# Tuning an antibody Fv against UPF0102 protein FGL98_13345

An isoleucine on a strand of the target, UPF0102 protein FGL98_13345, is the landmark of this site: a phenylalanine, a tryptophan and a proline of the starting antibody all rest against it. Around it lie other nonpolar side chains and several charged ones.

Target sequence: MTDVSPPAAKEPGAERRRADPRHDLGRRGEETAARYLQSRGLVLIDRNWRCREGEIDIVALDEGADTLVVVEVKTRTSTRFGTPVEAVTPVKAARLRRLASCWLRDHPLGVARVRIDVIGVLAPRGGRPQITHISDVTS

Starting Fv: VH: QVQLVQSGAEVKKPGASVKVSCKAFGYNFTKHFIHWVRQAPGQGLEWVGWIYPKRGATNYAQKFQGRVTMTRDTSISTAYMELSRLRSDDTAVYYCARTQRPNTPNNWLGYWGQGTMVTVSS VL: DIQMTQSPSSVSASVGDRVTIACRASQSIGSLLNWYQQRPGKAPQLLIYAADNLESGVPSRFSGSGSGTDFTLTINSLQPEDFATYYCQQSLSFPFTFGGGTKLEIK

Modelled complex:
């Protein structure tokens, strides 16, 4: 019996680093938000979408309301330095609406409305994550 | 039992169009996204795009923008992929594939059609 | 776009051997890495989803591991039906991207 395995493909001077805890935290927060939104009946149709003008964390469809939902996800491990969800400024909201228009230009979809949602994920170490969902922050 | 059955092989000349069909059986056609993936002879797998059958929404890989159109007919549970202005490097087997989970396109592809060979030659 | 680099491109092995296939993403994809098996003349079939979950009906000799950027598929005690091409694929973002494939051939 022979073990046929590729040699470890390591570049000179490159070491596998432990994942950045903040990058992993953001990744876990987005997954938590995605599962939450799906449990609320939303159809998640894109994630981490980027164009020259910026990026959208989650693009979802609320079919009952015929609405495209652009979702911003914010993740924290504690509330000591503020809550995970802060009000979206009018400038940020306008930018997110422009990004939604860009997305629709590239992905034609007939929807009656566009809205911006914010999902705050509080993910303490060793604790259960907590979701704060602010729907339609521009209304 | 979930099954995806595709239309038969096609031979086309450069500049022509082809339309491949993918008929779904054994599940609610509107609940799952359909992806299209192609494979040139002796080559790997390349994502073409997806369609959401309930709404007709689509998303195409940038290299196919302007040449690919994905549609569906929910009354016969059939998805379509049309590729226009064909070139010899479009020669490939074209697969339709369904997500394992409903209501999301960002999911692994649990069910595949048998593939449709499209040959583009002068 | 997230590039998926797969190695080796081919490997010759005998029945009963242990084979390991590597897949690397150009950026972190968490655990959103899937493995497909494609036998000659057939469509791909889902083998492993989300890095380390065996699809229903897949023999326990198959296993997956990894997270972030580096992933492996391992086949213990290779069987005749395992001679196929294997592809990794990220499902985090569009376009979906696949590794270049690893063709496993009988020695």
């Amino acid at each position: 019996m022979t073990d046929v395995s590729p040699p470890a493909a390591k570049e000179p001077g490159a070491e596998r680093r432990r994942a950045d805890p903040r990058h992993d935290l953001g990744r876990r927060g987005e997954e938590t938000a995605a599962r939450y939104l799906q449990s609320r009946g939303l159809v998640l149709i894109d994630r981490n979408w980027r164009c020259r003008e910026g990026e959208i964390d989650i693009v979802a469809l609320d079919e009952g309301a015929d609405t495209l939902v652009v979702v911003e996800v914010k993740t924290r491990t504690s509330t000591r330095f503020g809550t995970p969800v802060e009000a979206v400024t009018p400038v940020k909201a306008a930018r997110l609406r422009r990004l939604a228009s860009c997305w629709l230009r590239d992905h034609p979809l007939g929807v009656a409305r566009v809205r911006i949602d914010v999902i705050g994920v509080l993910a303490p170490r060793g604790g259960r994550p907590q979701i704060t969902h602010i729907s339609d922050v521009t209304s | 039992q979930v099954q995806l059955v595709q239309s038969g092989a096609e031979v086309k000349k450069p500049g022509a169009s082809v339309k491949v069909s993918c008929k779904a059986f054994g599940y609610n056609f509107t609940k799952h996204f359909i992806h299209w993936v192609r494979q040139a002879p002796g080559q790997g797998l390349e994502w073409v795009g997806w369609i959401y059958p309930k709404r007709g929404a689509t998303n195409y890989a940038q290299k196919f923008q302007g040449r690919v159109t994905m549609t569906r007919d929910t009354s016969i549970s059939t998805a379509y992929m049309e590729l226009s202005r064909l070139r010899s490097d479009d020669t490939a087997v074209y697969y339709c594939a369904r997500t394992q989970r409903p209501n999301t396109p960002n999911n692994w592809l649990g069910y595949w059609g048998q593939g449709t060979m499209v040959t583009v030659s002068s | 776009d997230i590039q998926m680099t797969q190695s080796p491109s081919s490997v010759s092995a005998s029945v009963g051997d242990r084979v390991t296939i590597a897949c690397r993403a150009s950026q972190s994809i968490g655990s959103l890495l899937n493995w497909y098996q494609q036998r000659p003349g057939k469509a791909p079939q889902l083998l492993i989803y989300a890095a380390d979950n065996l699809e229903s009906g897949v023999p326990s000799r198959f296993s997956g591991s990894g997270s972030g950027t580096d992933f492996t598929l391992t086949i213990n005690s290779l069987q005749p039906e395992d001679f196929a091409t294997y592809y990794c694929q990220q499902s985090l973002s569009f376009p979906f991207t696949f590794g270049g494939g690893t063709k496993l051939e009988i020695k």

Nothing here has been measured in a laboratory; the structures and all effects on binding are computed predictions.

H: and L: mark the antibody's heavy and light chains, each numbered sequentially. Residues without a prefix, such as that isoleucine, I45, belong to the target. Each variant is compared with its parent, the best design up to that point.

## Variant 1: F to M at position H:33, N to Y at H:59, L to D at L:32

These three mutations together are predicted to weaken binding. In the parent, H:F33 lies against V43 and I45, H:N59 hydrogen-bonds to H107, and L:L32 grazes E31. The variant cannot be placed reliably on the target, so its contacts are unknown. Losing a flat ring, crowding H107 or bringing an acid near E31 could each contribute.

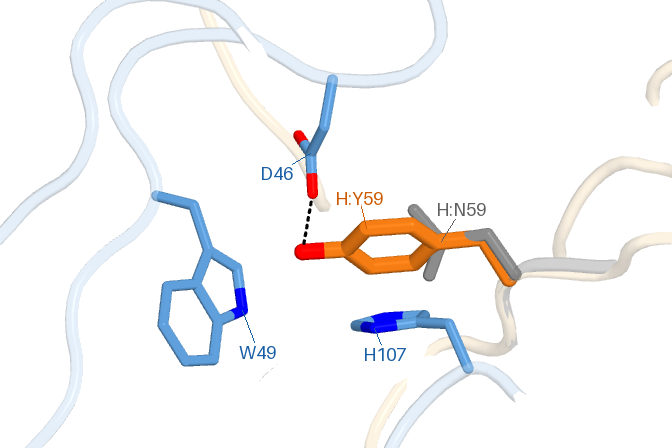
N to Y at position H:59, with the old side chain gray, the new one orange, and target residues D46, W49 and H107 blue. Only one of the repeated predictions is pictured each time, with dashes for its possible hydrogen bonds; the discussion ignores those that don't recur across predictions.

## Variant 2: N to T at position H:103, G to W at L:30

This double mutant is a far poorer predicted binder. H:N103 in CDR-H3 originally touches V43, while L:G30 in CDR-L1 just reaches R27. No dependable complex emerges afterwards. Tryptophan may be too bulky, or branched threonine may distort CDR-H3, but their effects cannot be separated.

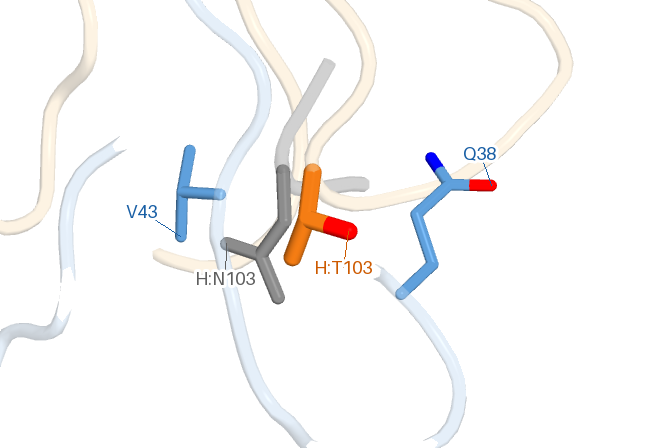
N to T at position H:103, with target Q38 and V43.

## Variant 3: R to L at position H:55

Leucine here is predicted to impair binding severely. The parent's arginine, in CDR-H2, forms a salt bridge with D66 and a hydrogen bond to the G110 backbone. A leucine side chain can make neither, which probably explains why the variant finds no convincing position on the target.

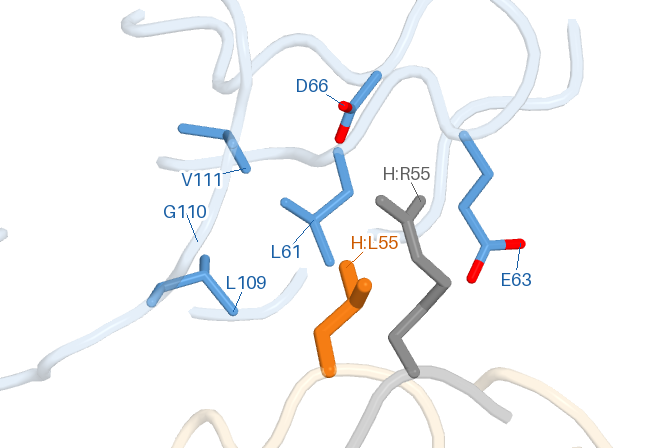
R to L at position H:55, with target residues including D66 and G110.

## Variant 4: Y to N at position H:52, S to G at L:31

The pair is predicted to be highly damaging. H:Y52 rests against V43 and E63 and hydrogen-bonds to the latter, whereas L:S31 has no lasting contact. The new arrangement is uncertain. Asparagine's shorter reach is the likelier cause, although glycine could also loosen CDR-L1.

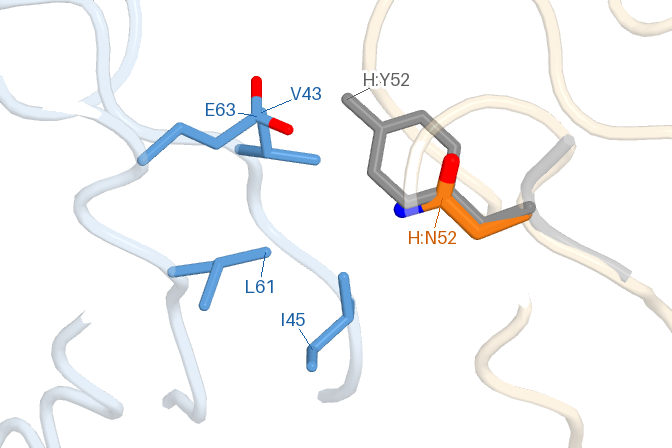
Y to N at position H:52, overlaid on the parent's pose, with target V43, I45, L61 and E63.

## Variant 5: K to R at position H:54, R to M at H:55

These neighbouring mutations are predicted to weaken binding greatly. The parent pairs H:K54 with E63 and H:R55 with D66; the variant has no trustworthy placement. Position H:54 stays positive, but methionine, like leucine earlier, removes the charge at H:55. Both results suggest that the D66 salt bridge matters.

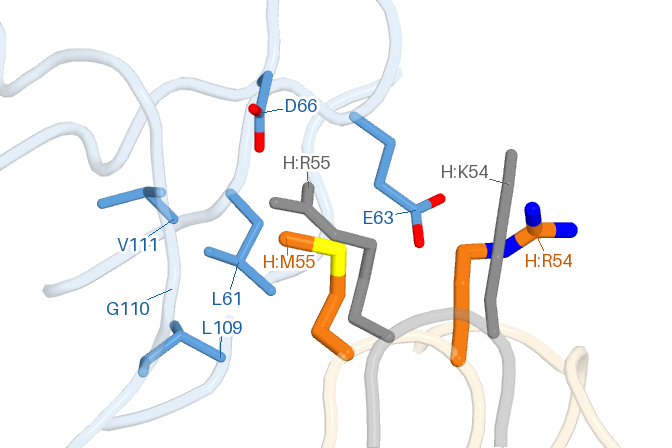
K to R at position H:54 and R to M at H:55, with target residues including E63 and D66.

## Variant 6: S to K at position L:93

Lysine is predicted to be tolerated, with essentially no change in binding. The CDR-L3 serine only brushes R47, and its replacement makes no persistent contact, so little seems to be at stake. The starting design remains the parent.

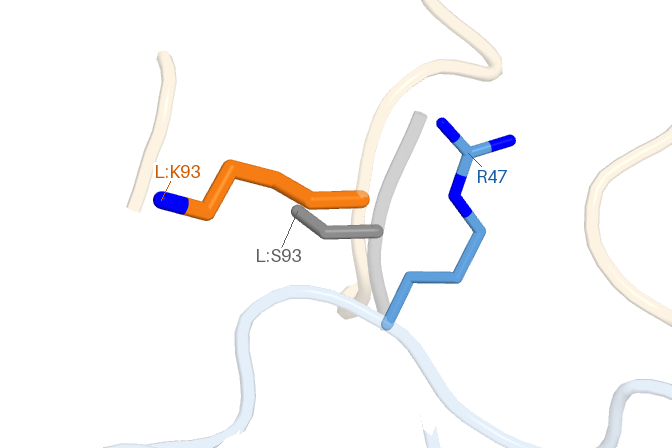
S to K at position L:93, with target R47.

## Variant 7: Y to F at position H:52

Phenylalanine alone gives a much poorer predicted binder. It keeps the ring that lies against V43 but lacks the hydroxyl that bonds to E63, and the complex is no longer modelled with confidence. That hydrogen bond is therefore probably important. A conservative mutation can still remove the group an interface depends on.

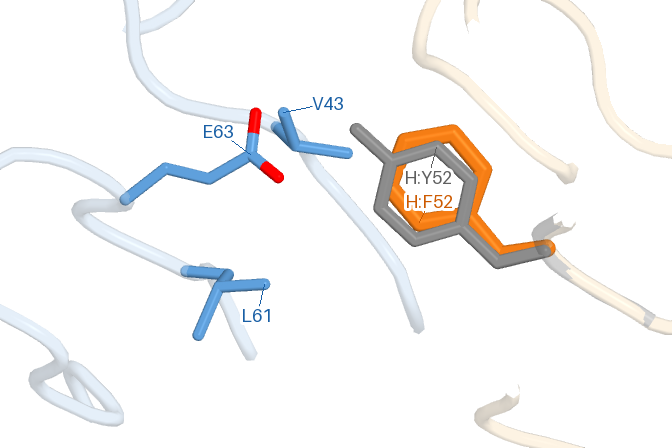
Y to F at position H:52, overlaid on the parent's pose, with target V43, L61 and E63.

## Variant 8: A to F at position H:57

Phenylalanine at this CDR-H2 position is predicted to improve binding. Alanine reaches only L109, while the ring touches both L61 and L109, plausibly burying more nonpolar surface. Elsewhere, H:T104 gains a hydrogen bond to the L44 backbone. This variant becomes the parent.

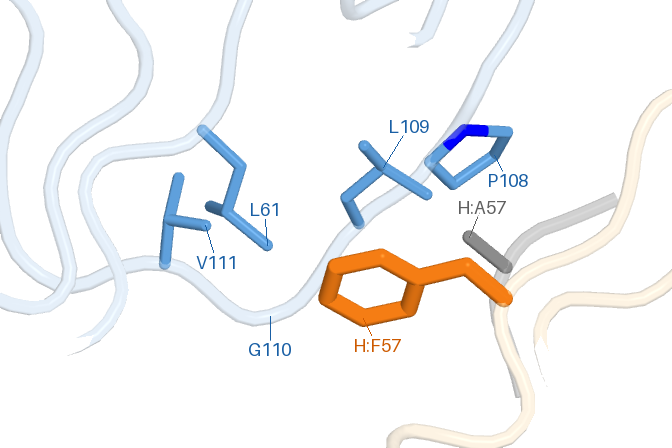
A to F at position H:57, with target residues including L61, L109 and V111.

## Variant 9: G to A at position L:30

The added methyl group is predicted to be neutral. A glancing contact shifts from R27 to R28, and L:Q27 gains a hydrogen bond to R27 while H:T104 loses its bond to L44. These changes may cancel out, and the parent is retained.

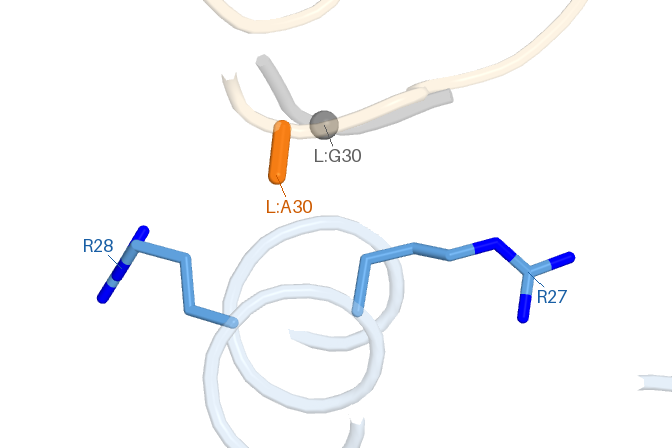
G to A at position L:30, with target R27 and R28.

## Variant 10: F to I at position H:57, R to L at H:101, P to E at H:102

This combination is predicted to impair binding sharply. H:I57 keeps L109 but exchanges L61 for I45. In CDR-H3, H:R101 sits near the like-charged R35 and H:P102 skims Q38; neither replacement holds a contact. The H:T104 bond to L44 and the contact of L:S28 with H23 also disappear. Any relief of charge repulsion seems outweighed, perhaps by poorer packing or a less rigid loop.

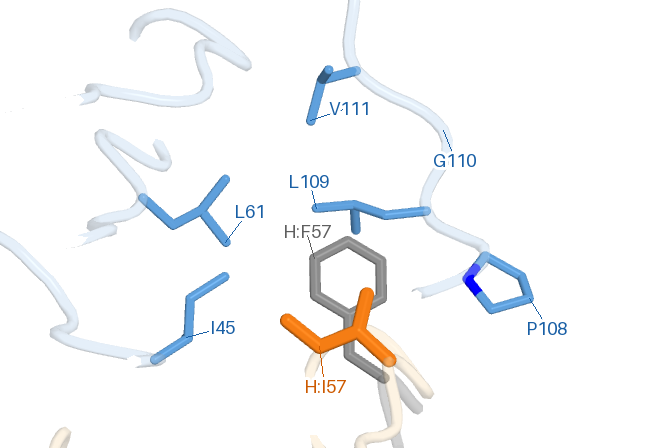
F to I at position H:57, with target residues including I45, L61 and L109.

## Variant 11: Q to M at position L:27, L to Y at L:92

Together these mutations are predicted to strengthen binding. Where glutamine scarcely reaches R27 and R50, L:M27 settles against R50. L:Y92 keeps leucine's contact with R27 and adds a hydrogen bond to it, plus packing and a backbone hydrogen bond with N48. Arginine's long side chain offers a surface that may suit both replacements. Both carry forward, with their individual contributions unresolved.

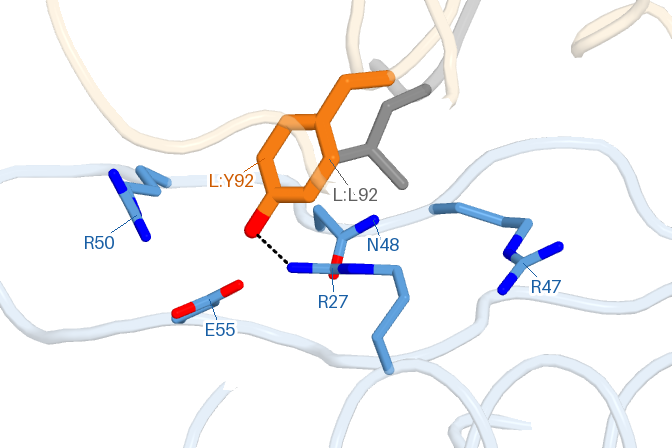
L to Y at position L:92, with target residues including R27, N48 and R50.

## Variant 12: N to S at position H:59, T to I at H:104

The result of this pair is a far poorer predicted binder. In the parent, H:N59 touches and hydrogen-bonds to H107, while H:T104 touches L44 and bonds to its backbone. The variant's binding geometry is unresolved. Serine may be too short, and isoleucine lacks threonine's hydroxyl, so either bond could fail.

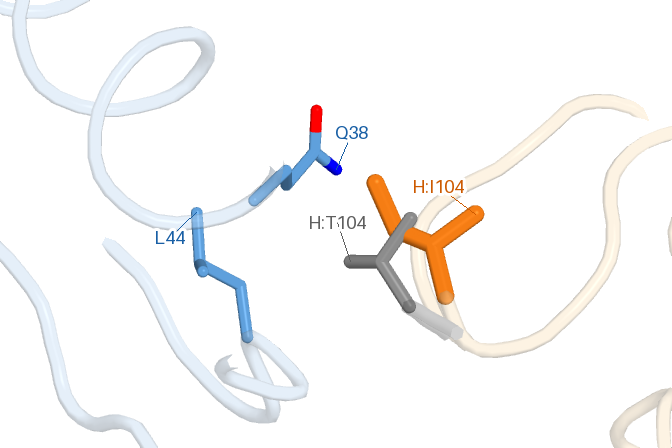
T to I at position H:104, with target Q38 and L44.

## Variant 13: T to N at position H:99, G to A at L:30, S to D at L:31

This trio is predicted to be advantageous. Unlike the uninvolved serine, L:D31 lies against R27 and forms a salt bridge with it, despite the nearby acid D24. Position H:99 still has no stable contact, and L:30 still only grazes R27.

Elsewhere, H:R101 gains a salt bridge with E31 and H:N106 bonds to the D46 backbone, while L:Y92 stops packing against R27. The new charge pairs are a plausible explanation, though no mutation is isolated here. All three enter the parent.

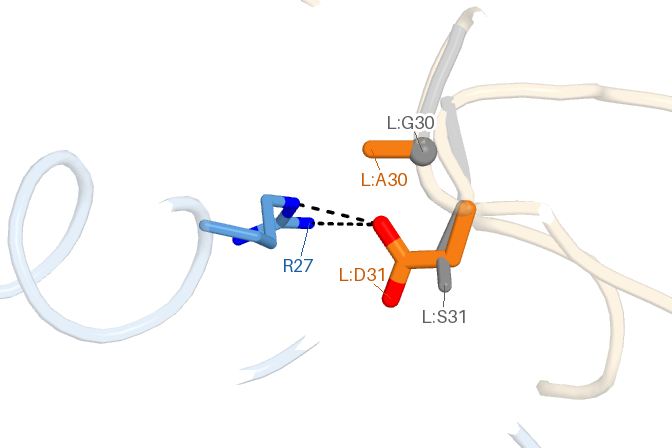
S to D at position L:31 and G to A at L:30 beside target R27, with the old binder overlaid on the new pose.

## Variant 14: P to K at position H:102, M to Q at L:27

These two mutations are predicted to weaken binding. Position H:102 keeps its backbone hydrogen bond to Q38, and L:27 only brushes R50 both before and after. The contacts do not explain the loss.

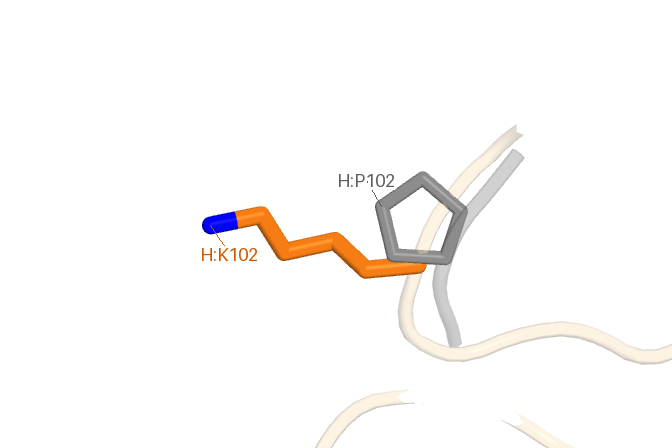
P to K at position H:102, with no target residue close enough to draw.

## Variant 15: R to T at position H:101, T to I at H:104, L to Y at L:32

This set is predicted to be very damaging. H:T101 gives up the E31 salt bridge for faint contacts with R35 and Q38. H:I104 still touches L44 but loses the hydrogen bond, H:N106 lets go of D46, and H:F57 loses V111. L:Y32 keeps the R27 contact and adds hydrogen bonds to E31 and R47, but neither these nor new packing by H:P105 and L:F94 appear to compensate.

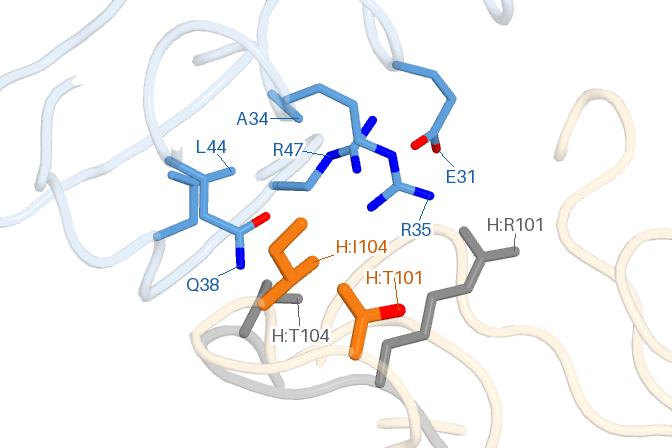
T to I at position H:104 and R to T at H:101, with target residues including E31, R35, Q38 and L44.

## The final design

Variant 13 is the best overall and a far better predicted binder than the start, with a confidently modelled interface. It carries H:F57, H:N99, L:M27, L:A30, L:D31 and L:Y92.

Final Fv: VH: QVQLVQSGAEVKKPGASVKVSCKAFGYNFTKHFIHWVRQAPGQGLEWVGWIYPKRGFTNYAQKFQGRVTMTRDTSISTAYMELSRLRSDDTAVYYCARNQRPNTPNNWLGYWGQGTMVTVSS VL: DIQMTQSPSSVSASVGDRVTIACRASMSIADLLNWYQQRPGKAPQLLIYAADNLESGVPSRFSGSGSGTDFTLTINSLQPEDFATYYCQQSYSFPFTFGGGTKLEIK

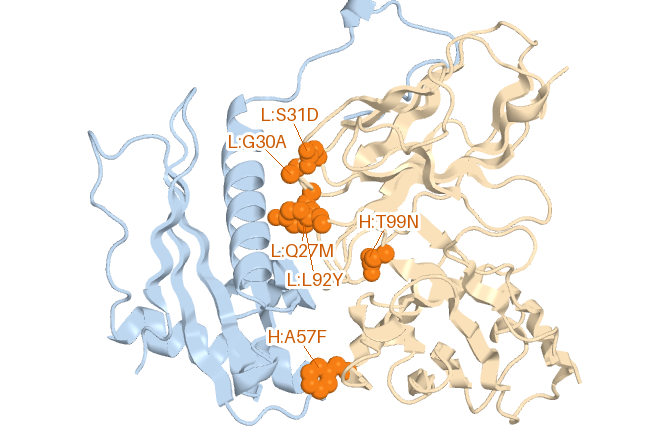
The final complex, with the target pale blue, the binder pale orange and the mutated side chains as orange spheres.

## What this target wants from a binder

The predictions favor aromatic cover for the nonpolar patch: H:F33 and H:W50 on I45, and H:F57 against L61, L109 and V111. Beside it, they favor a tyrosine hydroxyl at H:52 for E63, and positive charges at H:54 and H:55 for E63 and D66. Single mutations give the clearest evidence at H:52, H:55 and H:57.

Less directly, they support asparagine at H:59 for H107, arginine at H:101 for E31, and small polar residues at H:104 and H:106 that bond to the target's strand backbone. On the light chain, they favor an acid at L:31 facing R27 and tyrosine at L:92 against N48.

They disfavor removing the H:52 hydroxyl or the H:55 charge. Every variant replacing H:N59, H:R101, H:P102 or H:T104 is also a poorer predicted binder, although each carries other mutations too.